# Mutating a minibinder against a Globicatella RNase H domain

The target was the RNase H type-1 domain-containing protein from Globicatella.

Target sequence: MVKIYTDAAFDPNKKMAAIVTLYHQSNERFQFSEFVPQIEDNHQAEFKAMILCLEKLIQQQLLDQLCQIYSDSKIVISSIEKEYVKDERYQPYLNKILSLKKNFSLIFFNWIPEKQNLAADQLAKSVLHKHIKAIKK

Starting minibinder: DKADRVRAFLRRIAFNLRRLAGRMSDAEVEELIREVEPNAIRYIRRYYARRGDDHGSPDEIDEMIQEVRRVLAEILQDSRRERQ

In silico complex, binder last:
Amino acid sequence: MVKIYTDAAFDPNKKMAAIVTLYHQSNERFQFSEFVPQIEDNHQAEFKAMILCLEKLIQQQLLDQLCQIYSDSKIVISSIEKEYVKDERYQPYLNKILSLKKNFSLIFFNWIPEKQNLAADQLAKSVLHKHIKAIKK
Amino acid sequence: DKADRVRAFLRRIAFNLRRLAGRMSDAEVEELIREVEPNAIRYIRRYYARRGDDHGSPDEIDEMIQEVRRVLAEILQDSRRERQ
């Protein structure tokens, strides 16, 4: 069993984000992050963070065990559970998530409050600030 | 039919759980089942709530939840028997 945490940090003025995935396996911490130089809103960033999460789990060959995914994004978790999102802007992201999900033997998606996702939140903010600072040079 | 789709979901979960349990200790199987049970119950409740006026009856939802518990208990019992 693996417990995986994902999050995004979004800058509404610059329309930029950082997206992250964290998990522990065999007493080792794994973390992945990506800077997103152009994105329209925070929900797109949250959906894209889930896509990164699933892609990394596939790449790391974690498909054949129980994967417990935790996110503080209500819209992402609700959309996955319903297999539906009303807003057309998020439809392509949801479609990609549902396609990636098919690769997993046992995977569940769980909503958690933001204060229970602090490590992923801090990593996402750190990555975002680092890249924004580098661009100002 | 919603009940048929929920039963298909349970069969897929049970197949994967039994396969994983074959590689685990009794304590690990207990933890696996304890982790899966709430998710399976939440799936059932949300699946029956997905449409407007064609909701499953409370009795039908309770029946499916009892089915989840029975299947998970059977997997745990089968795992313990295999270790004897």

All structures and binding outcomes here were computed, not measured.

## Step 1: R to K at position 19, L to S at 20, L to T at 32, N to W at 39

As a result of these mutations, much predicted affinity was lost. No reliable pose emerged, leaving no single culprit. In the starting binder, R19 had formed a salt bridge with target D64, L20 and L32 had rested against target L106 and L66 respectively, and N39 had hydrogen-bonded to target Q68 and N110.

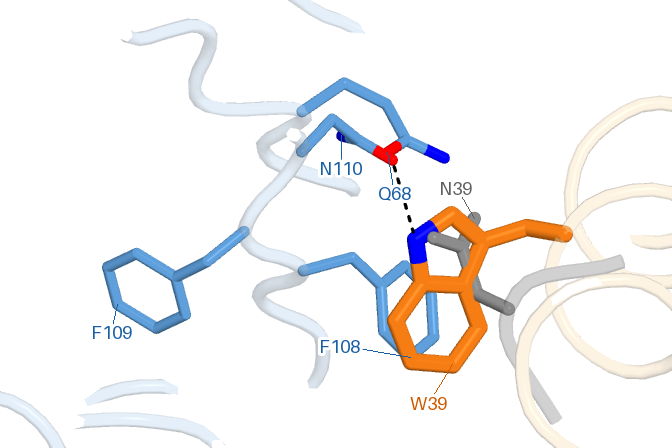
N to W at position 39 near target Q68, F108 and N110, with the old side chain gray, the new one orange and target residues blue. In every panel, a dashed line is a polar contact in that particular model; the description keeps to bonds found in a majority of the models.

## Step 2: R to D at position 23, Y to Q at 47

The predicted effect on binding was favorable, and this variant became the incumbent. Binder position 23 gave up its salt bridge to target D64, and position 47 had no lasting contact before or after. Binder F9 did settle against target F108, but the contacts do not readily explain the gain.

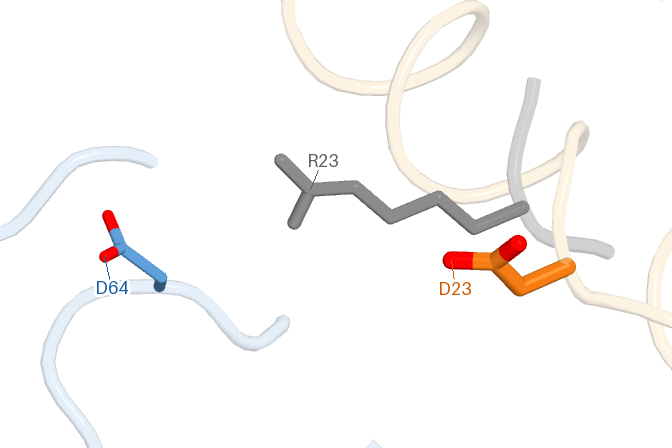
R to D at position 23, with target D64.

## Step 3: A to L at position 3, R to E at 42, Q to A at 77, E to R at 82

This variant was predicted to bind more loosely than the incumbent and was dropped. Of the mutated binder residues, only R42 had steadily touched the target, pairing with its E81. Glutamate erased that salt bridge and brought a like charge to the area, a plausible cause of the decline.

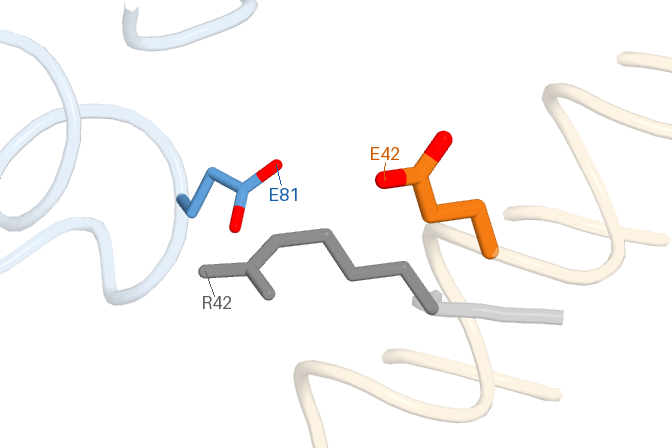
R to E at position 42, with target E81.

## Step 4: L to M at position 20, N to A at 39, A to S at 40, R to Y at 50

These mutations were a predicted improvement and made a new incumbent, with a shifted pose. Binder R50 had only grazed target K82, whereas tyrosine lay against target S78, E81 and K82 and hydrogen-bonded to E81, a job suited to its broad ring and hydroxyl.

Binder M20 reached target L106, where leucine had been touching Q65. Binder A39 gave up asparagine's hydrogen bonds but stayed against target F108, which binder S40 brushed. No mutation could take sole credit.

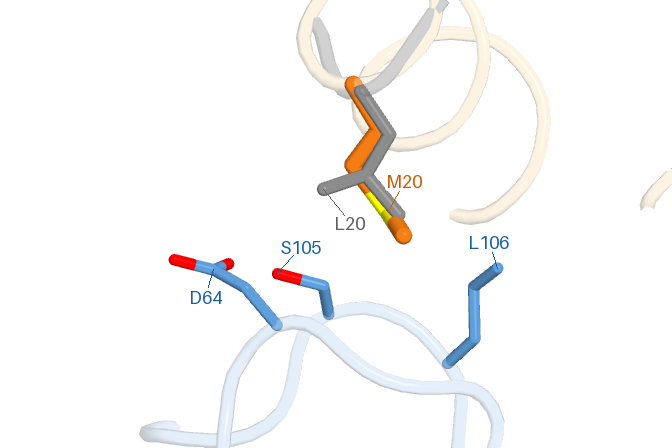
L to M at position 20 near target D64, S105 and L106, with the old binder laid onto the new pose.

## Step 5: L to G at position 17, A to E at 39, R to H at 42, Y to K at 50

These mutations made the binder less sticky in the prediction, so the incumbent stayed. Glycine at binder position 17 all but abandoned target L106, K50 lost the tyrosine's contacts, and H42 found no partner. Binder E39 hydrogen-bonded to target Q68 and N110, apparently too little to repay the lost packing.

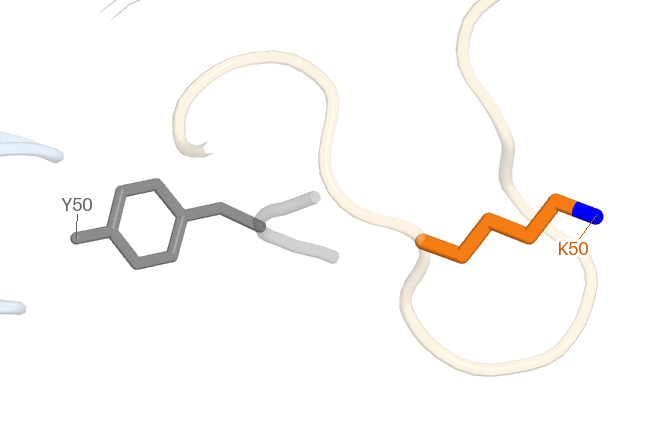
Y to K at position 50, with the old binder laid onto the new pose and no target residue close enough to draw.

## Step 6: L to Y at position 17, E to R at 35

Predicted affinity turned out far lower, and the pair was discarded. Binder L17 had nestled against target L106, and binder E35 against target M1 and L66. Tyrosine may have been too bulky, or arginine unwelcome near target K3, but without a dependable pose both remained guesses.

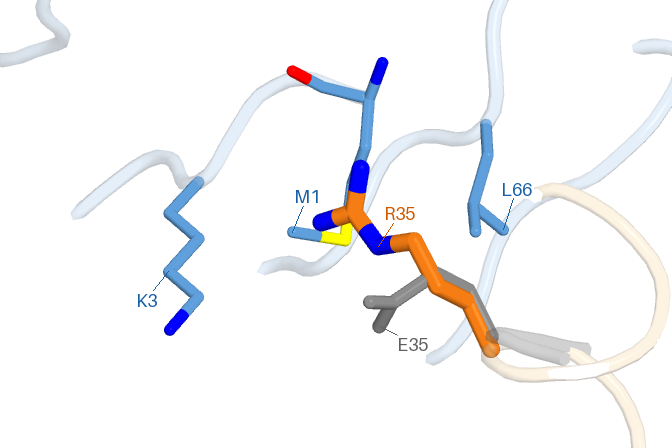
E to R at position 35 near target M1, K3 and L66, with the variant laid onto the earlier design's pose.

## Step 7: R to K at position 19, Y to L at 50

This pair cost a great deal of predicted affinity and was not kept. Binder K19 retained the charge but lost both the salt bridge to target D64 and the hydrogen bond to S105, suggesting that arginine's reach and forked tip mattered. Binder L50 still touched target S78 and K82 but, lacking a hydroxyl, could not hydrogen-bond to E81.

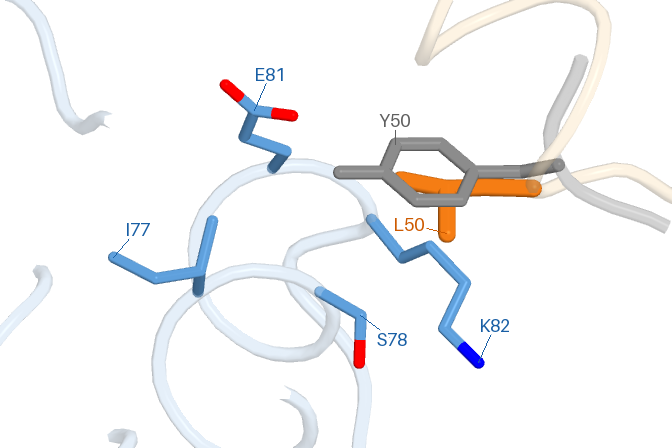
Y to L at position 50, with target I77, S78, E81 and K82.

## Step 8: F to S at position 9, R to A at 19, E to N at 35, V to I at 71

The modelled effect was detrimental, and the incumbent stood. Binder S9 lost the ring's contact with target F108, and binder A19 let go of target D64 and S105, the likeliest costs. Binder N35 kept target M1 but not L66, while binder position 71 stayed out of contact.

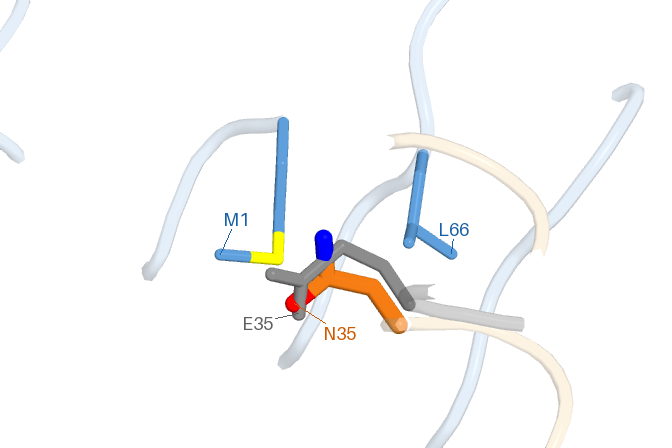
E to N at position 35, with target M1 and L66.

## Step 9: K to L at position 2, A to K at 3, R to K at 5, E to N at 35

This variant was predicted to bind more tightly and became the incumbent. Binder R5 had only skimmed target residues 81 to 83, whereas K5 hydrogen-bonded to the backbone of E81. Binder positions 2 and 3 made no lasting contact, and N35 again touched only target M1. The lysine's bond was a plausible contributor, though never tested alone.

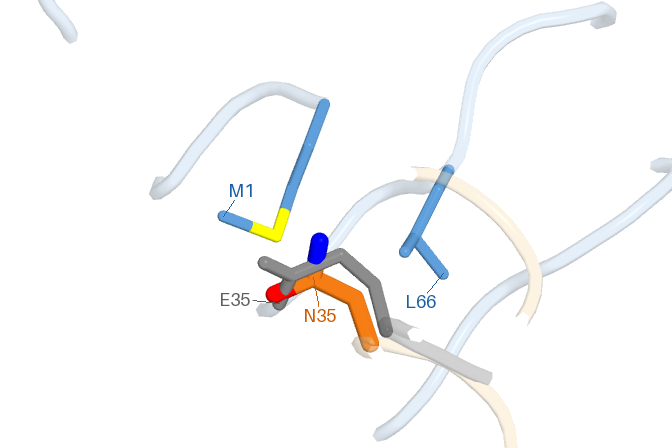
E to N at position 35, beside target M1 and L66.

## Step 10: V to A at position 36, A to E at 39, S to T at 40, Y to L at 43

This set was a large predicted regression and was rejected. Binder V36 had pressed on target L66, which alanine hardly reached, and binder F9 came off target F108. Binder E39 again bonded to target Q68 and N110, L43 met target E81, and T40 changed little. As in step 5, new polar contacts did not seem to offset lost hydrophobic ones.

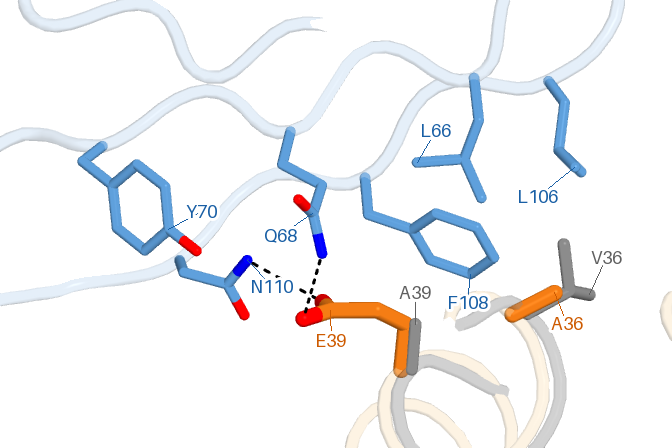
A to E at position 39 and V to A at 36, with target L66, Q68, L106, F108 and N110.

## Step 11: I to V at position 13, V to I at 71

These mutations left the binder about as sticky as before in the prediction, so the incumbent remained. Valine at binder position 13 covered target L106 as isoleucine had, suggesting that a slightly smaller hydrophobic group sufficed. Binder position 71 again had no steady partner.

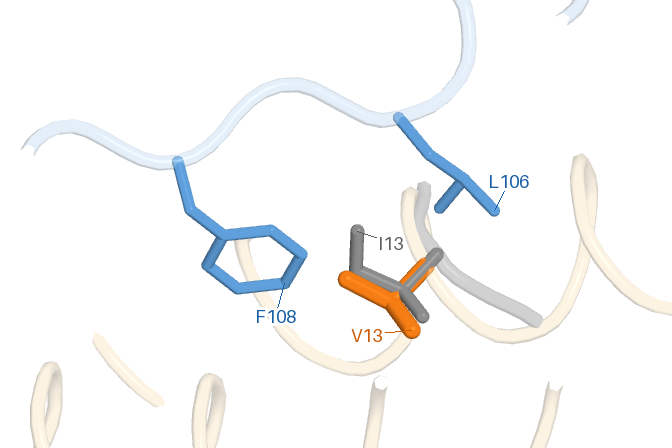
I to V at position 13, with target L106 and F108.

## Step 12: R to D at position 12, L to Y at 32, A to M at 39, Y to V at 43

Computed affinity came out far lower, and the variant, which had no trustworthy pose, was set aside. Binder R12 had hydrogen-bonded to the backbone of target K102 and F104, which a short aspartate is ill-equipped to do. Binder Y32 and M39 may also have crowded target L66 and F108.

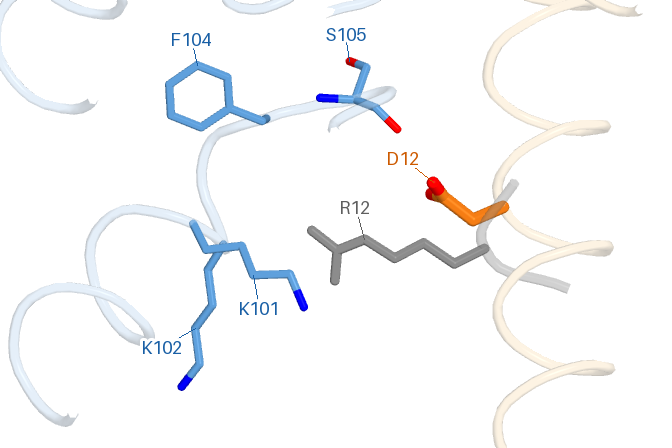
R to D at position 12 near target K101, K102, F104 and S105, with the variant laid onto the earlier design's pose.

## Step 13: K to R at position 5, F to Y at 9, L to Y at 32, Q to P at 47

As a result of these mutations, predicted affinity fell steeply, and none was kept. No convincing pose formed. Binder K5 and Q47 had bonded to the backbone of target E81, and proline could also have bent the second helix. The tyrosines put hydroxyls where the binder had met hydrophobic target F108, L66 and L106.

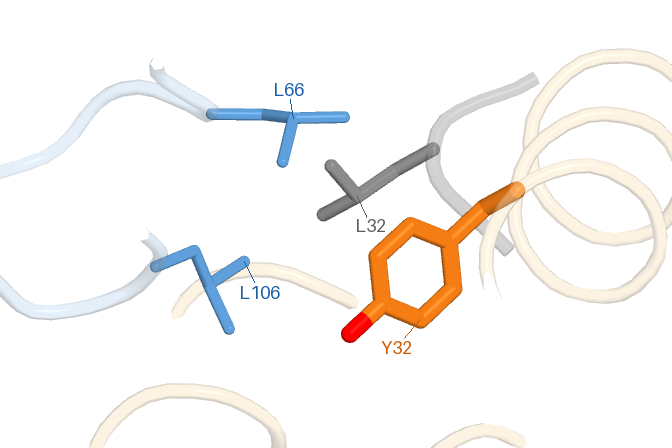
L to Y at position 32 near target L66 and L106, with the variant laid onto the earlier design's pose.

## Step 14: F to Q at position 9, N to I at 35, R to K at 42, R to F at 46

The predicted effect was strongly detrimental, leaving the incumbent in place. Binder Q9 lost target F108. Binder F46 still touched target E81, but lacked arginine's salt bridge to it and hydrogen bond to the target's F109 backbone. Binder K42 paired with target E81 and I35 added target L66, evidently without compensating.

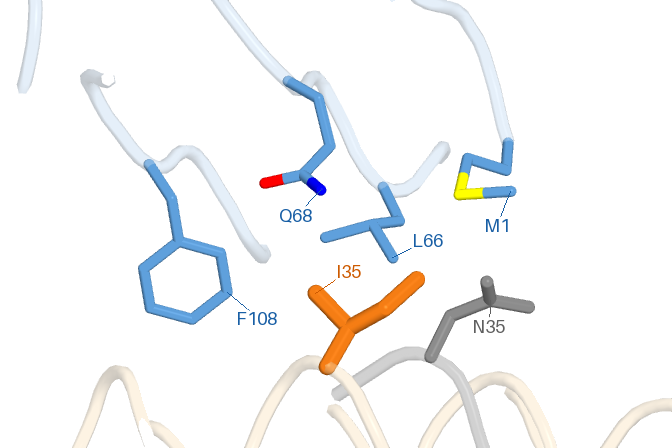
N to I at position 35, with target M1, L66, Q68 and F108.

## Step 15: F to I at position 9, N to S at 16, A to V at 39, Q to A at 47

This variant was predicted to bind far more loosely and was dropped. Binder S16 kept the bond to target S105's backbone, and V39 stayed on target F108. But binder I9, though hydrophobic, lost target F108, hinting that the ring mattered. Binder A47, K5 and R12 all lost their positions' bonds to the target backbone.

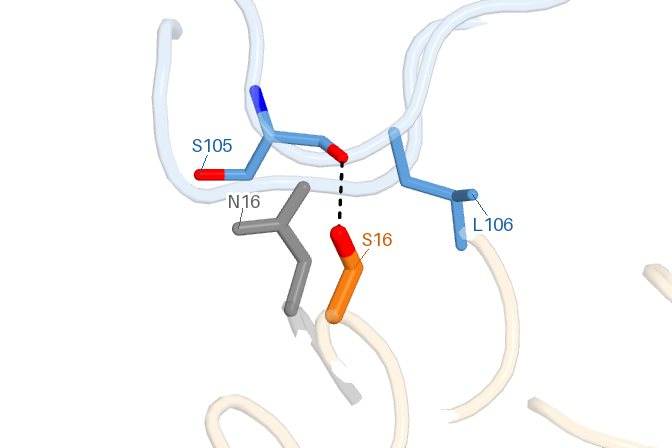
N to S at position 16, with target S105 and L106.

## Step 16: L to R at position 32, R to G at 42, D to R at 59, I to R at 61

These mutations were a severe predicted regression and went no further. With no credible pose, the cause was uncertain. Binder R32 put a charge where leucine had met target L66 and L106, while G42 and R61 may have unsettled the binder's fold. Binder positions 59 and 61 had made no steady target contact.

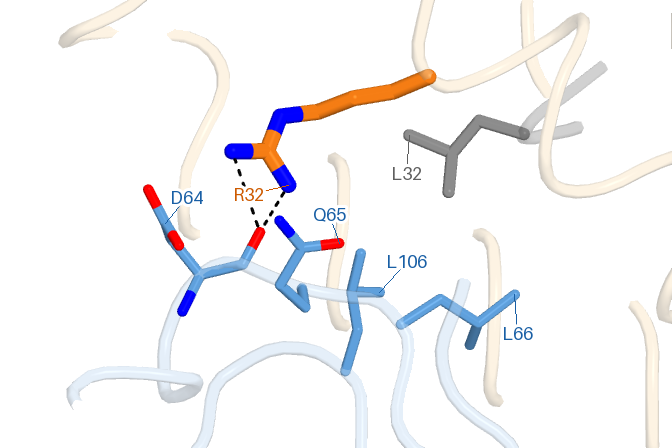
L to R at position 32, with target D64, Q65, L66 and L106.

## Step 17: I to T at position 13, N to A at 16, L to V at 32, Q to P at 47

This set made the binder much less sticky in the prediction and was discarded, again without a reliable pose. Binder T13 and V32 offered less hydrophobic surface to target L106, and binder A16 lacked a side chain able to bond to target S105. The helix-breaking proline was another suspect.

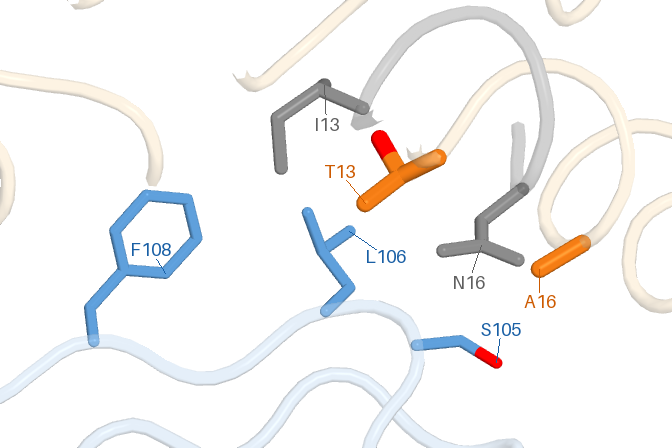
N to A at position 16 and I to T at 13, with target S105, L106 and F108.

## Step 18: G to E at position 22, N to E at 35

Predicted affinity was essentially unchanged, and the incumbent stayed. Binder E22 found no partner, while E35 regained target L66 alongside M1. This near tie suggested that the gain in step 9 came from the mutations near the binder's N terminus.

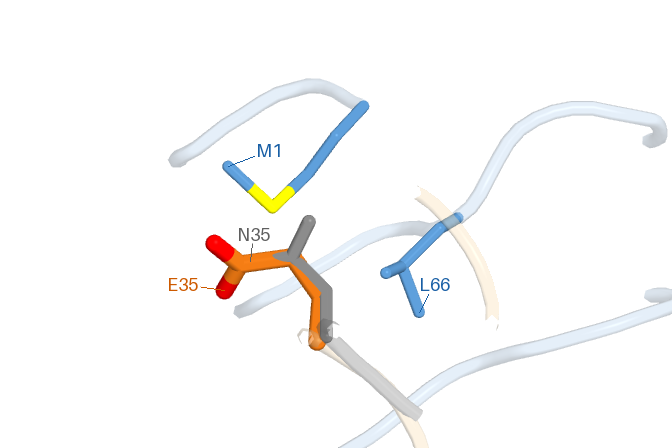
N to E at position 35, with target M1 and L66.

## The final design and what the predictions favor

The best design came from step 9, carried the mutations of steps 2, 4 and 9, and was predicted to bind far better than the start, with a confidently modelled interface.

Final sequence: DLKDKVRAFLRRIAFNLRRMAGDMSDAEVEELIRNVEPASIRYIRRQYAYRGDDHGSPDEIDEMIQEVRRVLAEILQDSRRERQ

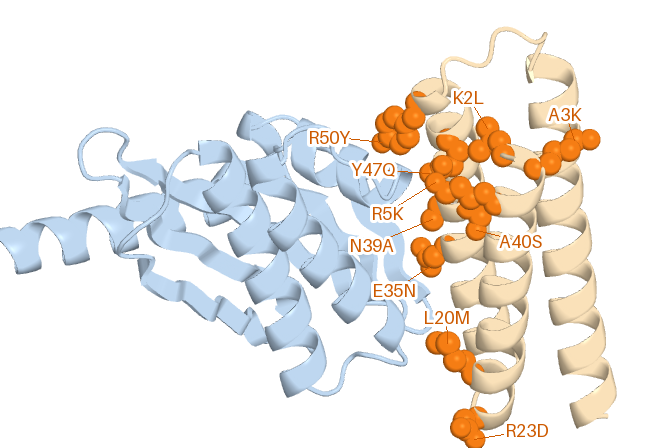
The final complex, with the target pale blue, the binder pale orange and side chains that differ from the start as orange spheres.

The predictions favor hydrophobic cover for target L66, L106 and F108. On the binder, that means phenylalanine at 9, isoleucine or valine at 13, leucine at 17 and 32, methionine at 20, valine at 36 and a small alanine at 39.

Around that patch, they favor binder R19 for target D64 and S105, with binder R12 and N16 bonding to the target backbone from K102 to S105. Target E81 anchors the other side, meeting binder K5, R46, Q47 and Y50. Binder position 35 accepts asparagine or glutamate.

The changes to avoid are replacing binder F9, L17, R19, L32 or Y50, putting proline in the second helix, and trading hydrophobic packing for hydrogen bonds to target Q68 and N110. Each appeared only in variants with weaker predicted binding, though always alongside other mutations, so their individual costs remain inferences.